Interviewer: A tyrosine sits amid a helical site on sulfhydryl oxidase from Piroplasmida, facing a 71-residue minibinder.

The target is: MVWLFSYIKDAFKRCEDAACRDEHDPSLVASATGTTLPPTRSELGRAGWLYLHSLAANFPDNPTELDSLRVKAWCYSFAELYPCHICKDGLVEIYKRIPPVTDNRRQFLLWTHDLHNAVNRDLSYPVFNATYEDLLRKYGPGGNV

The starting binder is: SREERIAELKEEIAWINEEIAGYTAKLAQAIADFEAEGKSRYEFLIEIYKVEIAYLKAWRKVTKEELAKLQ

How are mutants compared?

Designer: Structures and outcomes alike are computed, with predicted interfaces scored and nothing measured. Each mutant is built on, and compared with, the best design so far, the baseline. The binder meets that tyrosine, Tyr76, with its second helix. Every residue we mention from 64 upward is the target's; lower numbers are the binder's.

Interviewer: Loop residue Ser40 hydrogen-bonds to target Glu93 and Lys96, and Glu52 to Ser77. What does S40F+E52I do?

Designer: Predicted binding is much weaker, with no reliable pose. Losing those hydrogen bonds may contribute.

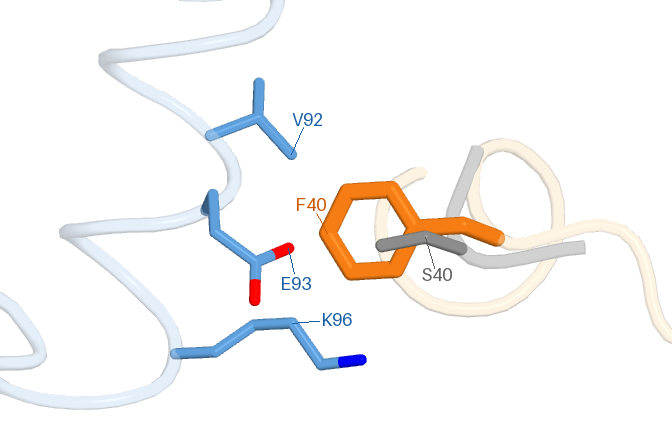
S40F beside Val92, Glu93 and Lys96, with the old side chain gray, the new orange and target residues blue. The close-ups each come from a single predicted structure, whose polar contacts are dashed; the text follows the consensus of the predictions, so the two can differ.

Interviewer: And A54L+A58R+V62I? Ala54 rests on Leu69 and Ala58 on Leu66, which Val62 grazes.

Designer: It ranks far lower and cannot be placed confidently. Larger side chains may crowd the target's leucines.

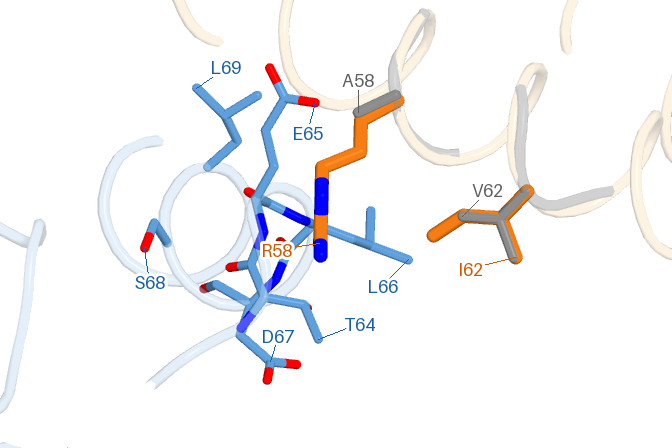
A58R and V62I, overlaid on the earlier pose, near target Glu65, Leu66 and Leu69.

Interviewer: Arg41 pairs with Glu80 near Lys88; Phe44 contacts Tyr76, Ala79, Glu80, Val92 and Tyr95; Ala54 meets Leu69. What about R41E+F44L+A54V?

Designer: Predicted affinity decreases sharply, leaving the pose uncertain. Glu41 might repel Glu80, but its effect isn't isolated.

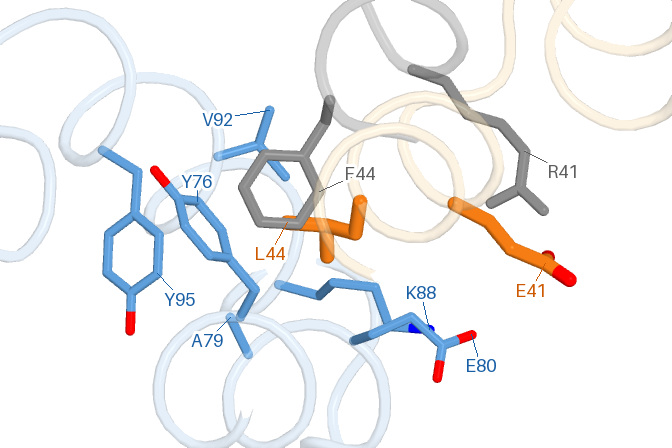
F44L and R41E near target Tyr76, Glu80 and Lys88.

Interviewer: In E43F+I48W+K61R, the old Glu43 pairs with Lys96, Ile48 touches Tyr76 and Glu80, and Lys61 has no steady partner. What happens?

Designer: The modelled interface improves, making this the baseline. Phe43 lies against Val92, Tyr95 and Lys96, Trp48 covers Ala73, Tyr76 and Ser77, and Arg61 forms a salt bridge with Glu65. Together, added burial and the new pairing plausibly outweigh losing the Lys96 bridge and Ser40's hydrogen bonds.

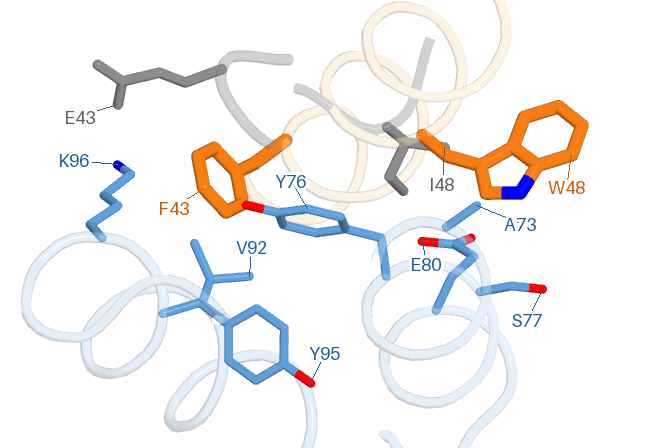
I48W and E43F against target Ala73, Tyr76, Val92 and Tyr95.

Interviewer: Arg41 now only brushes Glu80, Glu47 leans on Tyr76, and Arg61 pairs with Glu65. How does R41Q+E47P+R61N fare?

Designer: It is far inferior by the score. Gln41 and Pro47 keep similar contacts, but Asn61 loses the bridge. Proline, lacking a backbone amide hydrogen, probably also strains the helix.

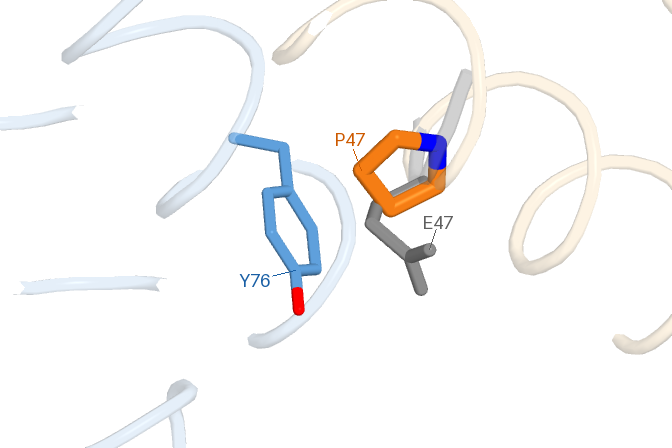
E47P beside target Tyr76, with the old binder overlaid on the new pose.

Interviewer: What of F44L+E47F? Phe44 currently touches Ala79, Glu80, Leu91, Val92 and Tyr95, while Glu47 meets Tyr76.

Designer: The modelled interface deteriorates markedly. Leu44 trades Leu91 for Lys88, Phe47 stays on Tyr76, and Trp48 leaves Ala73. A ring at 47 may disturb neighbouring packing.

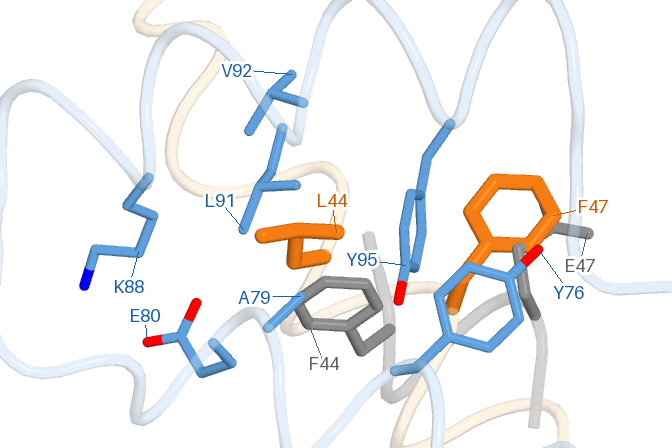
F44L and E47F near target Tyr76, Lys88 and Leu91.

Interviewer: Leu45 skims Glu80, and Trp59 skims Leu66. What comes of L45K+W59M?

Designer: Predicted binding is essentially unchanged, so the baseline stays. Lys45 remains peripheral, and Met59 settles against Leu66 without evident benefit.

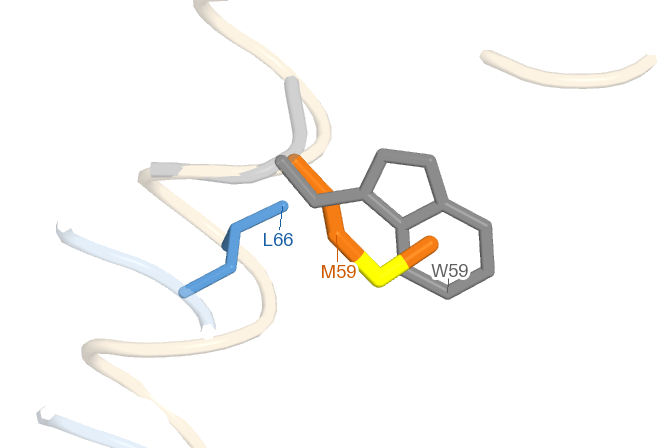
W59M beside target Leu66.

Interviewer: F43Y+F44E changes both rings lying on Val92 and Tyr95. The result?

Designer: Much weaker predicted binding, without a trustworthy pose. Burying glutamate in a largely nonpolar patch beside Glu80 is probably costly.

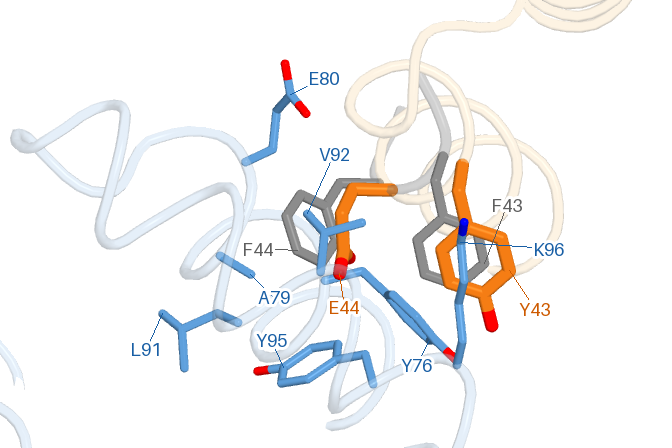
F44E and F43Y near target Glu80, Val92 and Tyr95.

Interviewer: And F43E+Y55I? Phe43 covers Val92, Tyr95 and Lys96; Tyr55 contacts Leu66, Leu69 and Arg70, hydrogen-bonding to that arginine.

Designer: This mutant ranks far lower. Glu43 regains the Lys96 bridge, while Ile55 loses Leu66 and the hydrogen bond. Restored polar contacts apparently cannot replace the two rings.

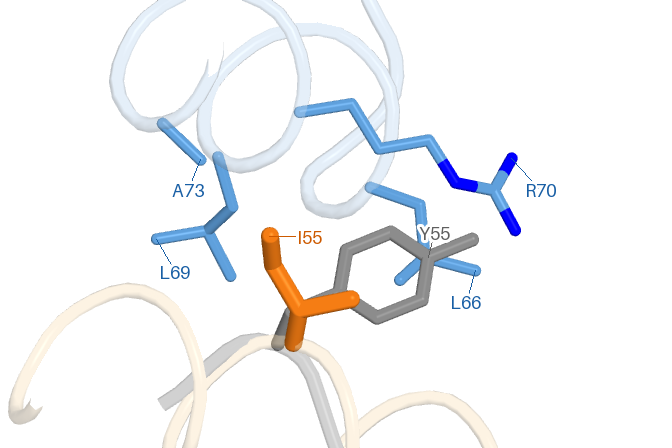
Y55I near target Leu66, Leu69 and Arg70.

Interviewer: F43A+F44Y+V51T alters the phenylalanines on Val92 and Tyr95, plus Val51, which touches Leu69, Lys72, Ala73 and Tyr76. What follows?

Designer: Predicted affinity decreases. Tyr44 hydrogen-bonds to the target backbone at Tyr76 and Glu80, but Ala43 has no steady contact and Thr51 keeps only Lys72 and Ala73. Lost nonpolar packing likely dominates.

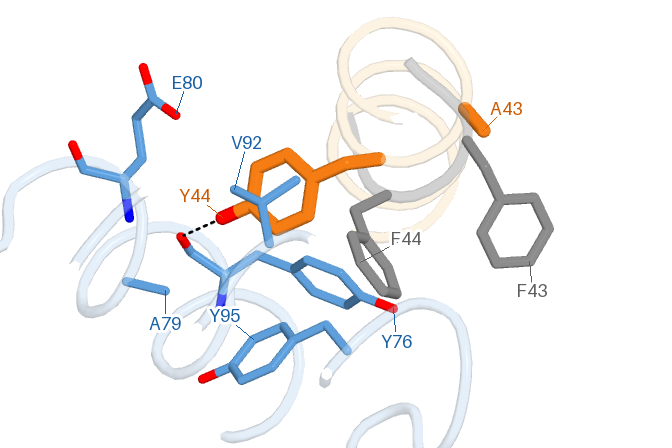
F44Y and F43A near target Tyr76, Glu80 and Tyr95, with the old binder overlaid on the new pose.

Interviewer: What about L45Y+Y55M, where Leu45 grazes Glu80 and Tyr55 spans Leu66, Leu69 and Arg70?

Designer: By the score, it is much inferior. Tyr45 reaches Glu80 and Met55 keeps all three neighbours, but the Arg70 hydrogen bond disappears and Trp48 leaves Tyr76. Both replacements at 55 suggest tyrosine matters, though neither comes alone.

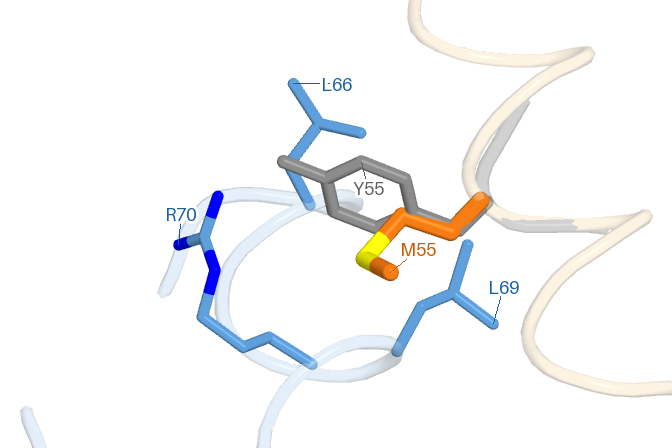
Y55M against target Leu66, Leu69 and Arg70.

Interviewer: Phe44 reaches from Ala79 across to Tyr95, and Arg61 bridges to Glu65. How does F44V+R61K compare?

Designer: Predicted binding is far weaker. Val44 touches only Tyr76, Glu80 and Val92, Phe43 loses Val92, and Lys61 finds no steady partner. Valine may be too short, and positive charge alone seems insufficient for the bridge.

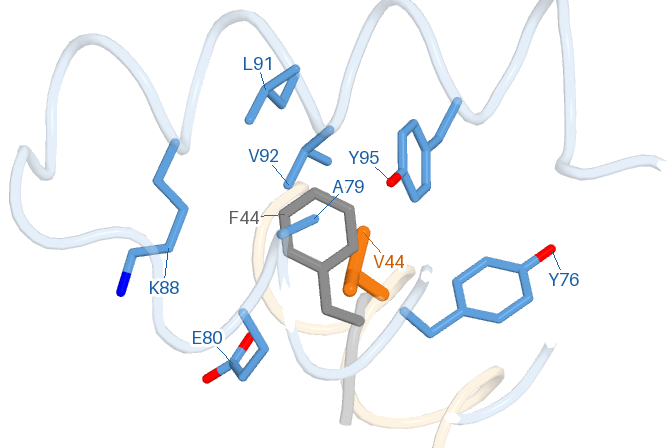
F44V near target Tyr76, Glu80, Val92 and Tyr95.

Interviewer: And E47D+V51E, at two positions resting on Tyr76?

Designer: It ranks much lower, with no dependable pose. The likely cost is burying a charge in Val51's central place; aspartate also favors helices less than glutamate.

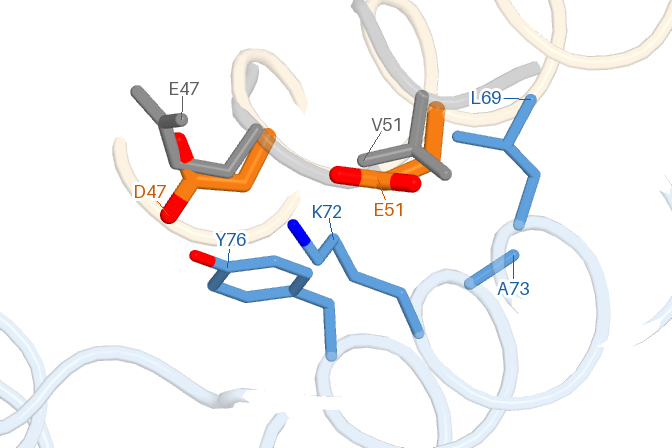
V51E and E47D, overlaid on the earlier pose, near target Leu69, Lys72, Ala73 and Tyr76.

Interviewer: Arg41 lightly touches Glu80, as Glu52 does Ala73. What does R41L+E52L give?

Designer: The modelled interface deteriorates. Leu41 gains packing against Glu80 and Lys88, and Leu52 still grazes Ala73, so the contacts don't explain it.

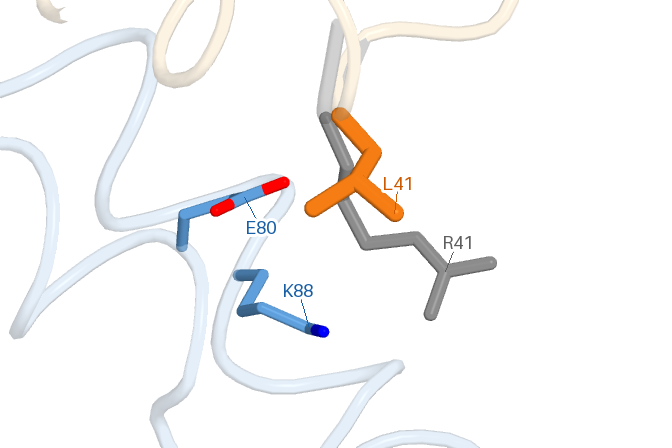
R41L near target Glu80 and Lys88, with the old binder overlaid on the new pose.

Interviewer: Consider F44L+W48Y. Phe44 occupies the patch around Leu91 and Val92, and Trp48 covers Ala73, Tyr76 and Ser77.

Designer: Predicted affinity increases, and this becomes the baseline. Leu44 keeps every partner except Leu91, Tyr48 keeps all three, and Leu45 now meets Glu80. The smaller pair may fit together better. Evidently leucine is acceptable at 44, so its earlier setbacks probably depend on the surrounding residues.

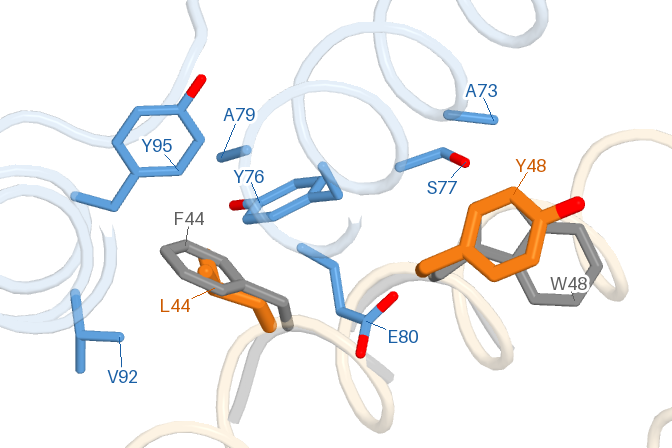
F44L and W48Y against target Ala73, Tyr76, Ser77 and Val92.

Interviewer: With Leu44 on Ala79, Glu80, Val92 and Tyr95, and Arg61 paired with Glu65, what about L44V+R61Y?

Designer: That ranks far lower. Val44 gains Tyr76 but loses Ala79 and Tyr95, and Tyr61 makes no lasting contact. Again, shortened reach and a lost bridge are plausible but inseparable causes.

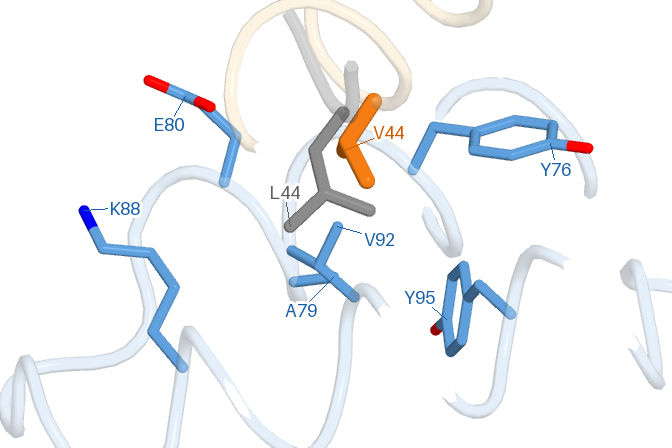
L44V near target Tyr76, Ala79 and Tyr95.

Interviewer: Phe34, in the first helix, has no steady target contact, and Trp59 brushes Leu66. How does F34D+W59Y do?

Designer: It is superior by the score, and both substitutions are kept. Tyr59 rests against Leu66, Ser40 hydrogen-bonds to Lys96, and Leu44 gains Lys88, while Leu45 leaves Glu80. Tyrosine may fit better, but methionine also reaches Leu66 without a gain, and Asp34, still lacking a target partner, could act indirectly.

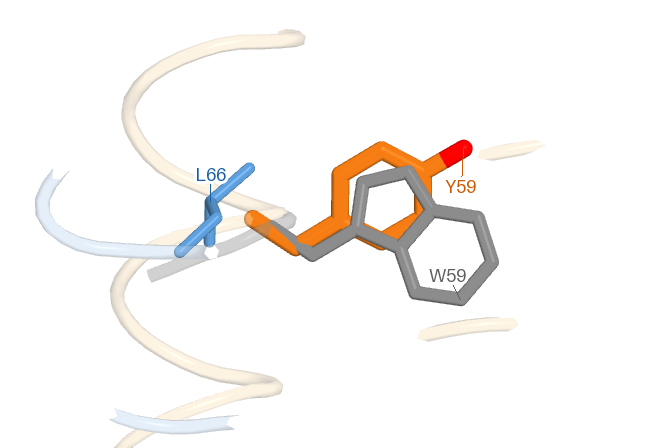
W59Y beside target Leu66.

Interviewer: Which design is best overall?

Designer: That one, carrying F34D+E43F+F44L+I48W+W59Y+K61R. It ranks far higher than the start, with a confidently predicted interface.

Its sequence is: SREERIAELKEEIAWINEEIAGYTAKLAQAIADDEAEGKSRYFLLIEYYKVEIAYLKAYRRVTKEELAKLQ

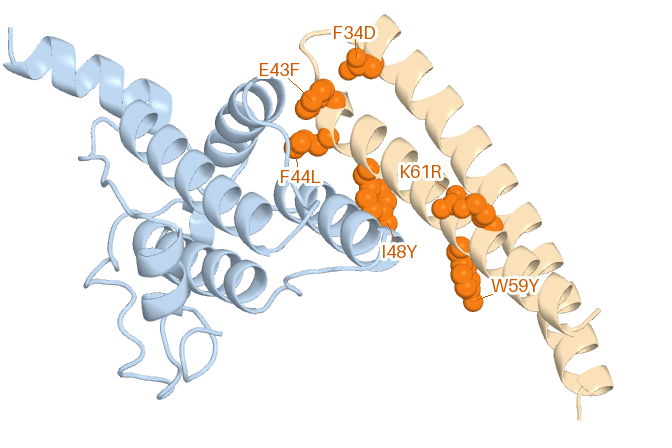
The final complex, with the target pale blue, the binder pale orange and side chains differing from the start as orange spheres.

Interviewer: What does this target want from a binder?

Designer: The predictions favor a largely nonpolar helix face: phenylalanine at 43 and leucine at 44 against Val92 and Tyr95, an aromatic at 48 over Ala73 and Ser77, and valine at 51 beside Tyr76. Further along, they favor tyrosines at 55 and 59 on Leu66, with small residues at 54 and 58. Polar links come from Ser40 to Lys96, Tyr55 to Arg70 and Arg61 to Glu65.

They disfavor mutants with acids at 44 or 51, valine at 44, proline within the helix, or the rings at 43 and 55 removed. Since the substitutions all come in groups, each preference remains an inference.